# A minibinder at the strand and loops of a carboxylesterase

A histidine set in a loop, near a tyrosine-bearing β-strand and several helices, marked the site studied on this carboxylesterase family protein. Everything said here about binding derives from computed structures and outcomes, none of them measured.

Target: MYPVGDEATYRARLERSFGAGAARAVEASYPVSAYPTPAVAWATLLSDASFTCPALRDSGALARRVPTYGYRFSDGDAPNFTGLPEVPGLPYRASHGFELPYLFPVVPLAGPQQELADRMGDYWTGFARTGVPAATGAPRWPRYRSPASVLSLAPGTGGIRTVDARAEHHCALWDARWPPVTTSR

Starting binder, 65 residues: DDDDRFERSLEFDDGSEKLIRRIEDGDRTIVKVDSSDGEYYLIILDKDKKIKAIIDSNGKIIKEL

This is the structural model for those sequences.
């Protein structure tokens, strides 16, 4: 049985981790019904609280100094590499890099996934050549000035679009606990 | 640790945000890709803007072309 196998266990774990009052606010942002399983809901909120929101909070200083562009790879149907050799040196977590086969040929893609890969190739090539990631016939990739300016990369019509990553990761909830660090480094 | 195992499973599908920026270094170009989990990659392009190498934040060569 997974450590968070049902909704009652999920609520109990929230209460143990955050206290009864905060647990209700966390559950409202991460209801079990929005996830395939309670374990996925738990892993998502932990990642948002411990990694994503702190990183987004700290990202503004870099973006003010150098031209920066933000993206998220959002193809939920990307080929699963379980059982395939990992790209050497990529940590399984973040650097397992389901978007890497879209940037250079590792496995065949077809249909909307290949179209996404072609646009991603154009974005990265344009960025490398000019400093602006532009792709003919694809949406404009806005310069990153805040987490509200992240380009979501997914196949299909409307799949490439700007999203508010701070809102999607519920960072207002987590920022109340971890205020921005403006002078670290 | 069960929490670490679940985190690794979730990262399999994760939508982690990445920031890219360009660094010119002589006649080559480096694209740095920072992930919201604190890891990063360097994509090294030659003078013809062809990818030559991908290097992780530990200095390990992930891909060499």
């Amino acid at each position: 049985m997974y450590p968070v196998g049902d909704e009652a266990t999920y609520r109990a774990r929230l209460e143990r981790s955050f206290g009864a009052g905060a647990a209700r606010a966390v559950e409202a942002s991460y209801p079990v019904s929005a996830y395939p399983t309670p374990a996925v809901a738990w892993a998502t909120l932990l990642s948002d609280a411990s990694f994503t929101c702190p990183a987004l909070r700290d990202s503004g200083a870099l973006a003010r100094r150098v031209p920066t562009y933000g993206y998220r790879f959002s193809d939920g149907d990307a080929p699963n590499f379980t059982g395939l050799p990992e790209v050497p040196g990529l940590p399984y977590r973040a650097s397992h890099g389901f978007e890497l086969p879209y940037l250079f040929p590792v496995v065949p893609l077809a249909g909307p996934q290949q179209e996404l890969a072609d646009r991603m190739g154009d974005y990265w090539t344009g960025f490398a050549r000019t400093g602006v990631p532009a792709a003919t016939g694809a949406p404009r990739w806005p310069r990153y000035r805040s987490p509200a300016s992240v380009l979501s990369l997914a196949p299909g019509t409307g799949g490439i679009r700007t999203v508010d990553a701070r809102a999607e990761h519920h960072c207002a909830l987590w920022d109340a606990r971890w205020p921005p660090v403006t002078t670290s480094r | 640790d069960d929490d670490d195992r679940f985190e690794r499973s979730l990262e399999f599908d994760d939508g982690s945000e990445k920031l890219i920026r360009r660094i010119e270094d002589g006649d080559r170009t480096i694209v740095k890709v920072d992930s919201s989990d604190g890891e990063y990659y360097l994509i090294i392009l030659d003078k013809d803007k062809k990818i030559k190498a991908i290097i992780d934040s530990n200095g390990k060569i992930i891909k060499e072309l």

The binder's first strand paired through backbone hydrogen bonds with the target's Tyr69 and Tyr71. Its sheet covered target Phe127 and Ala128, while its Phe12 rested on the target's histidine, His96. Each trial altered the best binder so far, termed the reference.

## The paired strand and its surroundings

Trial 1 introduced F6I/K18W. Binder Phe6 had touched target Pro3, while Lys18 paired with target Tyr71 and formed a salt bridge to Glu99. The complex was predicted to form far less readily. No reliable pose emerged; the bulky indole may have disturbed strand pairing, although F6I could also have contributed.

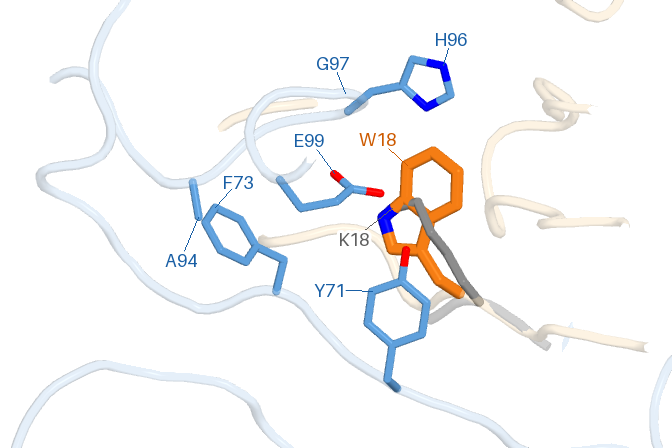
K18W, with the old side chain gray, the new one orange and target residues, including Tyr71, His96 and Glu99, blue. Throughout, dashed lines are the polar contacts of just the one model drawn; the description keeps to bonds found in a majority of the models.

Trial 2, K18R/S36F, changed the same lysine and a loop serine that touched target Thr52. When it was modeled, the stability of the complex was about unchanged, and the reference stood. Arg18 preserved the pairing and salt bridge and hydrogen-bonded to target His96, while Phe36 lay against target Ala55 and Leu56. These new contacts brought no evident advantage.

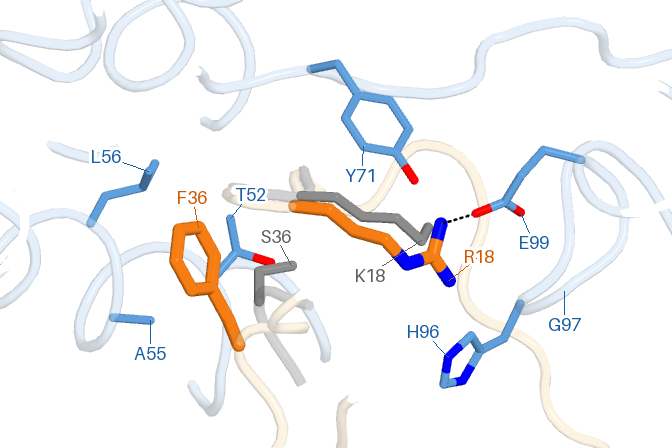
K18R/S36F beside target Thr52, Ala55, Leu56, Tyr71, His96 and Glu99.

Trial 3 combined R8L/E17L/K18Y. Binder Arg8 had no lasting contact, Glu17 bonded to target Arg72 and His169 beside Leu56 and Val150, and Lys18 bridged to Glu99. Compared with the reference, the variant gave looser predicted binding. Its placement was uncertain and no substitution could be singled out, though position 18 again carried a ring.

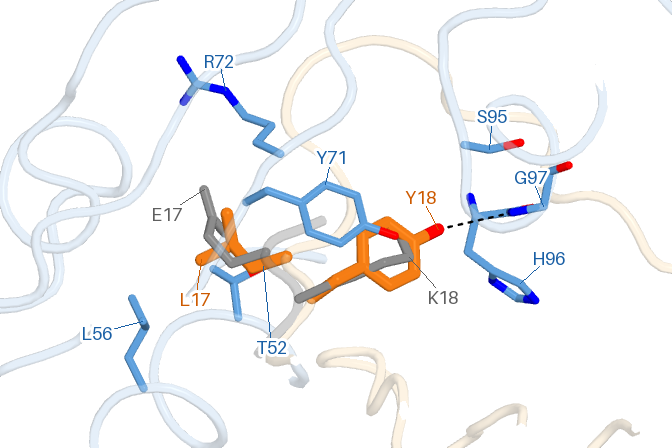
E17L/K18Y near target Leu56, Tyr71, Arg72 and His96.

In trial 4, F12S/I61Y replaced the phenylalanine on target His96 and an isoleucine without a regular partner. With these in the binder, predicted affinity held, and the reference was kept. Ser12 only grazed His96 and Tyr61 found no partner, suggesting that the ring at position 12 was dispensable in this design.

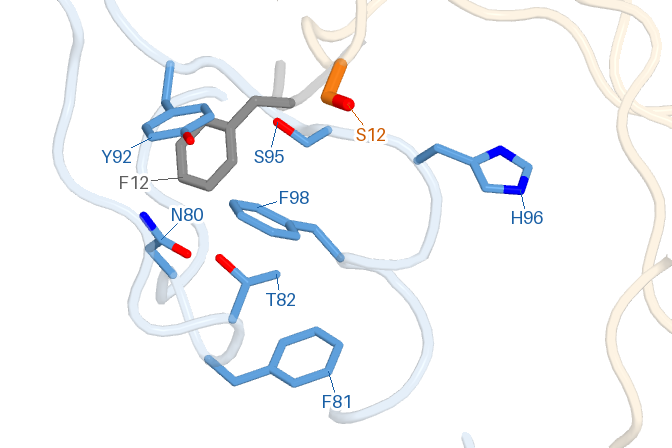
F12S near target Tyr92, Ser95 and His96.

## Across the binder's sheet

Trial 5 made T29K/E39D/L45A. Binder Thr29 and Leu45 both rested on target Ala128, whereas Glu39 had no stable contact. The complex was expected to form far less readily, and no dependable pose was obtained. Adding a charge and removing nonpolar bulk plausibly spoiled the cover over Ala128, though the effects were not separable.

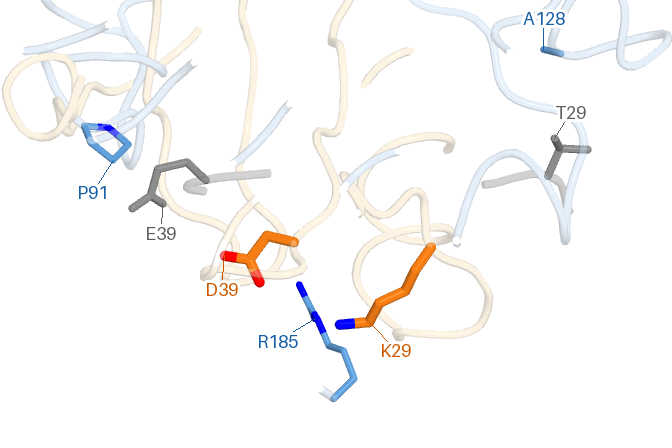
T29K/E39D laid onto the reference pose, with target Pro91, Ala128 and Arg185.

Trial 6 applied E11S/L19E/D34E. Binder Leu19 had packed against target Thr68 and Tyr144, Asp34 brushed Leu62, and Glu11 had no persistent partner. In the model, the complex was greatly destabilized and had no well-defined arrangement. A carboxylate in the leucine's packing site was a likely cause, but was not tested alone.

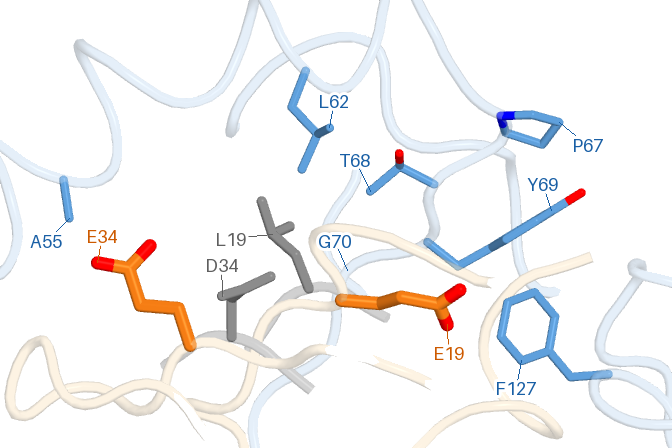
L19E/D34E laid onto the reference pose, near target Leu62, Thr68 and Tyr69.

Trial 7 tested K18F alone, replacing the lysine that lay on target Tyr71 and Glu99. Relative to the reference, it produced weaker predicted binding, without a trustworthy pose. Every variant with an aromatic residue here had fared poorly, suggesting that rigid rings fitted badly beside the paired strands.

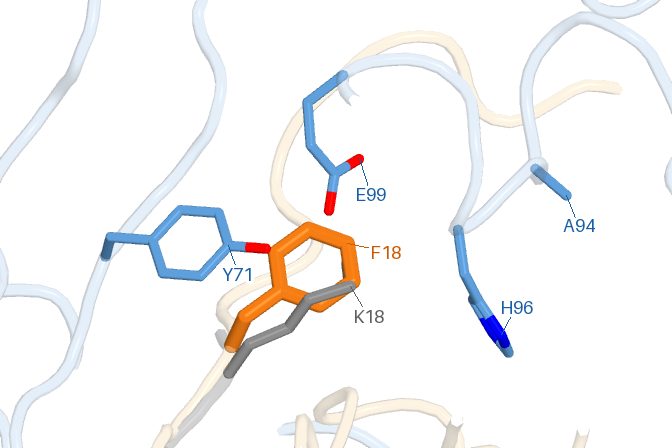
K18F beside target Tyr71, His96 and Glu99.

## The helical patch and outlying loops

Trial 8, K49I, altered a binder loop lysine lying against target Arg129. Predicted affinity rose, and the variant became the reference. Ile49 contacted target Thr125, Ala128 and Arg129, and binder Arg22 gained a hydrogen bond to the backbone of target Phe127. The branched hydrocarbon probably covered this helix better while removing a positive charge from beside an arginine.

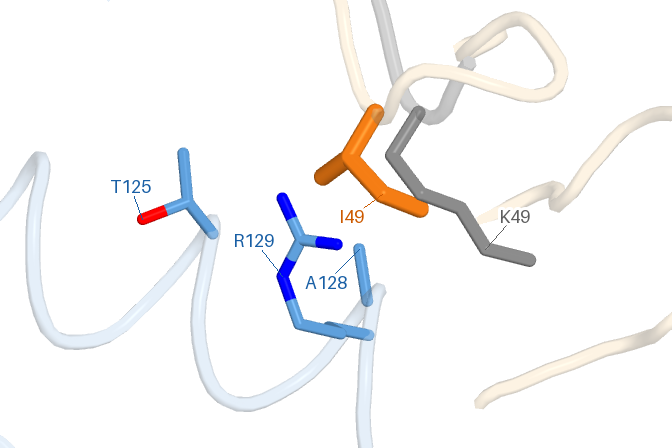
K49I against target Thr125, Ala128 and Arg129.

Trial 9 introduced F12Y/I51V. In the current reference, binder Phe12 touched target Tyr92, and Ile51 skimmed Leu103 and Phe104. The complex was predicted to form about as readily, so neither substitution was retained. Tyr12 met target Val40, Ala43 and Leu90 and hydrogen-bonded to the Pro91 backbone, while Val51 packed against Phe104. Position 12 again appeared permissive.

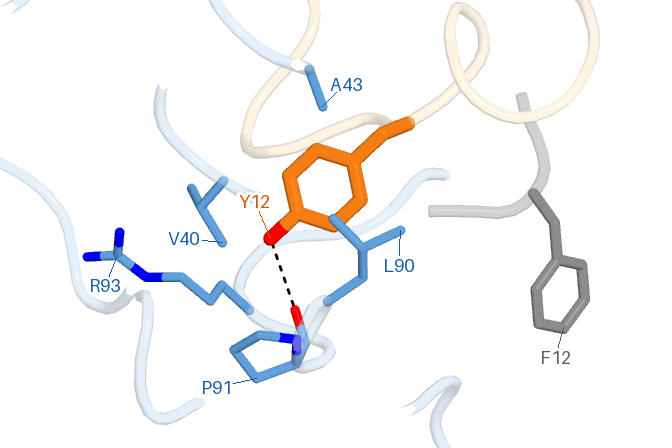
F12Y near target Val40, Ala43, Leu90 and Pro91, with the old binder laid onto the new pose.

Trial 10 made E17V/K52R/K63L. Binder Glu17 bonded to target Arg72 and His169 beside Val150, Lys63 lay on Phe104, and Lys52 had no fixed partner. When modeled, the complex was stabilized, and all three substitutions were carried forward. Val17 exchanged the polar bonds for packing on target Leu56 and Val150, Leu63 touched Phe104 and Val106, and Arg52 remained unengaged. Better nonpolar matching at either site could have accounted for the gain.

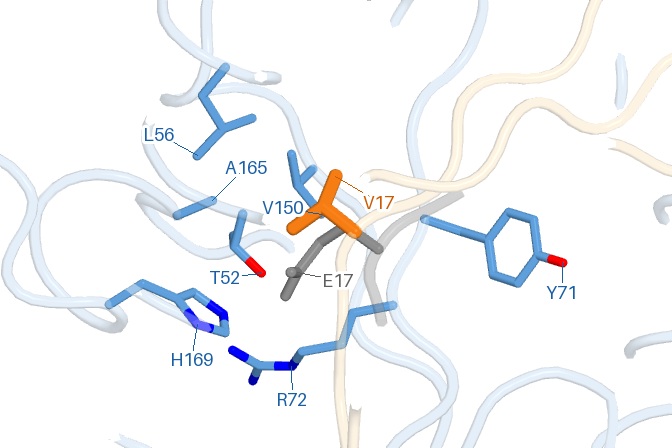
E17V among target Leu56, Arg72, Val150 and His169.

Trial 11 combined R5Q/V33A/I51V. Binder Arg5 had touched target Tyr2 near the like-charged Arg13, Val33 touched Tyr71, and Ile51 touched Phe104. Predicted binding was roughly equivalent to that of the reference, which stayed in place. Gln5 hydrogen-bonded to the backbone of target Val4 and Pro88, Ala33 lost Tyr71, and Val51 kept Phe104. Gains and losses may have cancelled.

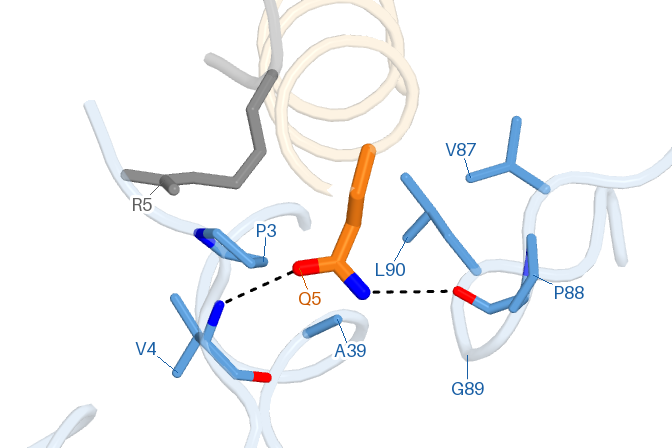
R5Q near target Pro3, Val4, Val87 and Pro88, with the old binder laid onto the new pose.

## Around the histidine loop and the sheet

Trial 12 applied D13S/K18S. Binder Asp13 lay on target Ser95 and His96, bonding to the latter's backbone, while Lys18 touched Tyr71, His96 and Glu99. With both serines installed, computed affinity increased, giving a new reference. Ser13 kept its His96 bond, and the backbones of binder residues 13 and 14 bonded to target Ser95. Ser18 maintained the Tyr71 pairing without reaching Glu99. Smaller side chains may have let the loop settle, and position 18 evidently did not require a charge.

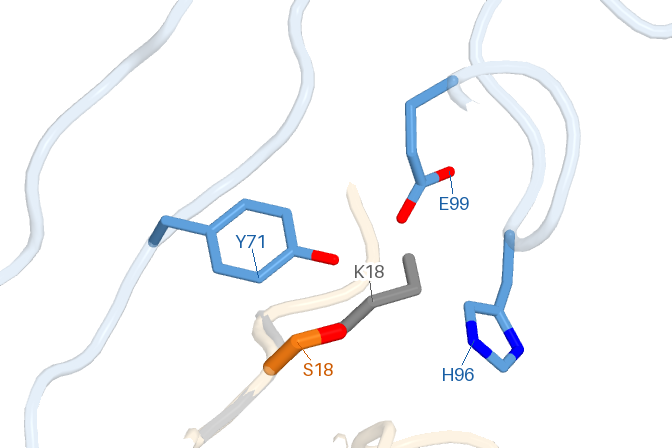
K18S beside target Tyr71, His96 and Glu99.

Trial 13, D2T/V17A, changed an unengaged binder aspartate and the valine on target Leu56 and Val150. The complex was predicted to form much less readily. Ala17 kept Leu56 but lost Val150, and Thr2 made no lasting contact. A methyl group was probably too small for this site, although D2T was not excluded as a cause.

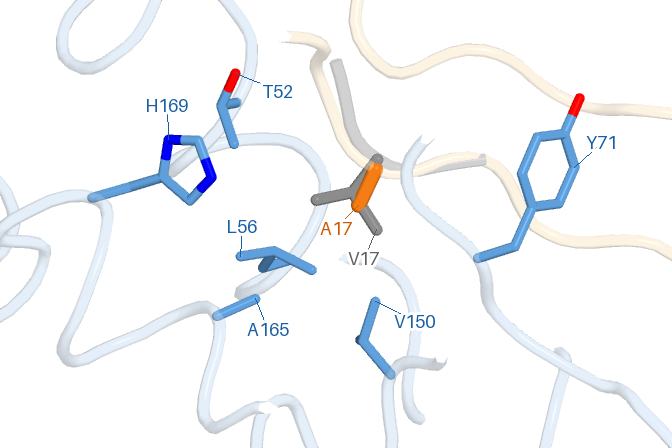
V17A near target Leu56, Val150, Ala165 and His169.

Trial 14 made the single substitution I51E, at the binder isoleucine on target Phe104. The modeled complex was strongly destabilized. Glu51 found no partner, and binder Ile49 lost target Thr125. Since valine had been tolerated, the position appeared to need a nonpolar group against the aromatic ring.

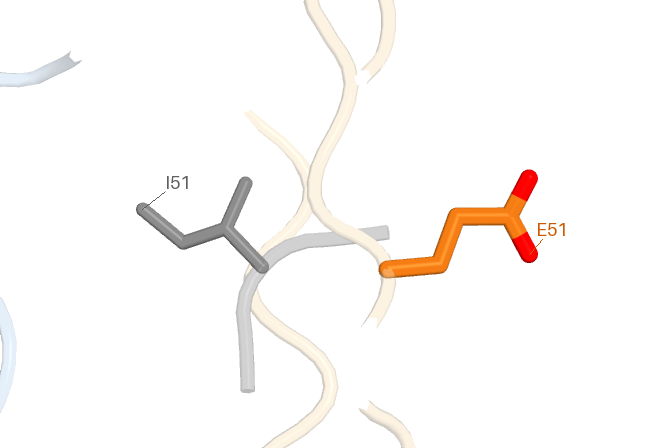
I51E, with the old binder laid onto the new pose and no target residue close enough to draw.

Trial 15 tested L45A alone, shortening the binder leucine on target Ala128. Against the reference, it gave far looser predicted binding. Ala45 scarcely reached Ala128, suggesting that the binder had to supply the bulk opposite so small a residue. This substitution might also have sufficed to explain trial 5.

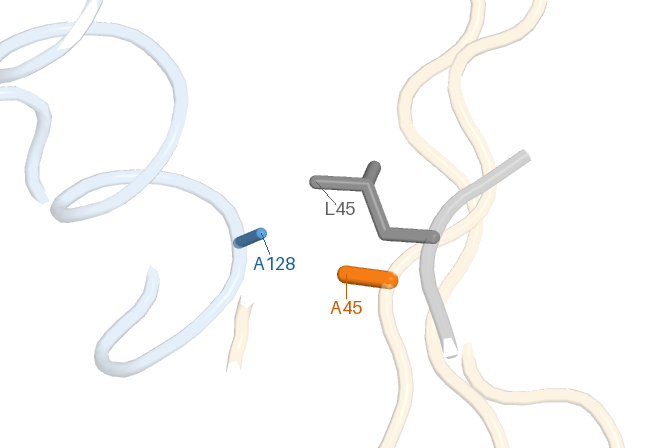
L45A opposite target Ala128.

Trial 16 introduced D34M/D37E. Binder Asp34 had no consistent contact, while Asp37 lay against target His96. Predicted affinity fell sharply. Neither new side chain engaged the target, and the backbone bond from binder Asp14 to target Ser95 disappeared. The histidine loop seemed less well held, but the contacts did not fully explain so large a loss.

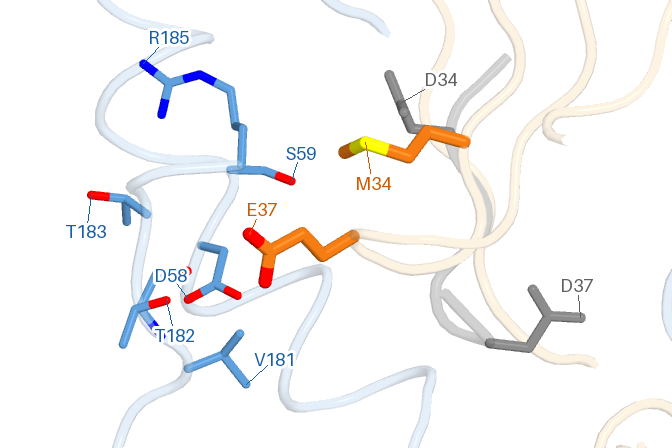
D34M/D37E near target Asp58, Ser59 and Arg185, with the old binder laid onto the new pose.

Trial 17 made L10F/L45F. Binder Leu10 by then had no steady partner, and Leu45 covered target Ala128. The complex was predicted to form more readily, and both substitutions were kept. Phe45 stayed on Ala128, Phe10 remained unengaged, and binder Phe12 gained target Pro91. A benefit from greater bulk at position 45 would agree with the alanine result, but neither phenylalanine was tested alone.

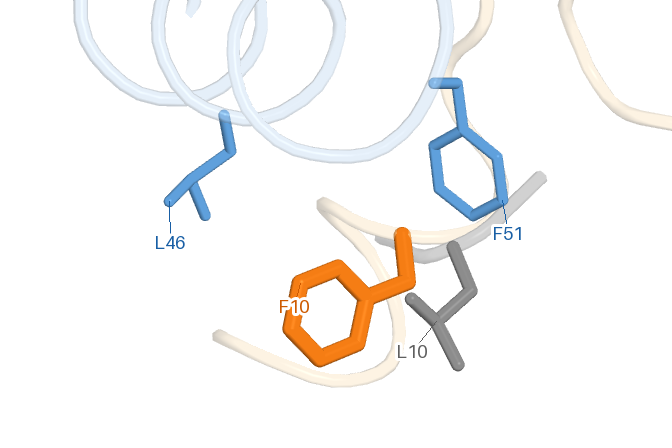
L10F near target Leu46 and Phe51.

## The assembled interface

The best design, from trial 17, carried L10F/D13S/E17V/K18S/L45F/K49I/K52R/K63L. It was predicted to bind far better than the starting design, with a confidently modeled interface.

Final binder: DDDDRFERSFEFSDGSVSLIRRIEDGDRTIVKVDSSDGEYYLIIFDKDIKIRAIIDSNGKIILEL

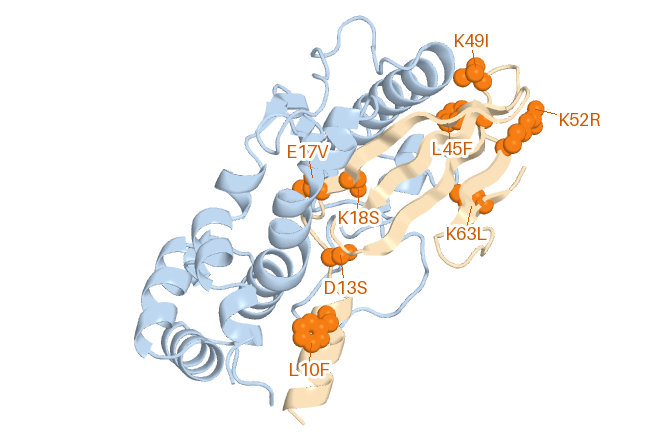
The final complex, with the target pale blue, the binder pale orange and the side chains differing from the start as orange spheres.

The predictions favored a binder strand paired with target Tyr69 and Tyr71. Along it, they favored valine at binder position 17 against target Leu56 and Val150, a small or flexible polar residue at 18, and leucine at 19 against Thr68 and Tyr144. Binder Ile20, never varied, packed against both strand tyrosines, Phe127 and Trp141.

Around the strand, the models preferred a large hydrophobe at binder position 45 over target Ala128, isoleucine at 49 along the same helix, and aliphatic residues at 51 and probably 63 against Phe104. At the target's Ser95 and His96, the best design used binder Ser13, Asp14 and Asp37, whereas position 12 accepted varied side chains.

The clearest predicted liabilities, each shown by a single substitution, were phenylalanine at binder position 18, alanine at 45 and glutamate at 51. Combined substitutions also argued, less firmly, against other rings at 18, alanine at 17, a charge at 19 or 29, and lengthening the side chains at 34 and 37.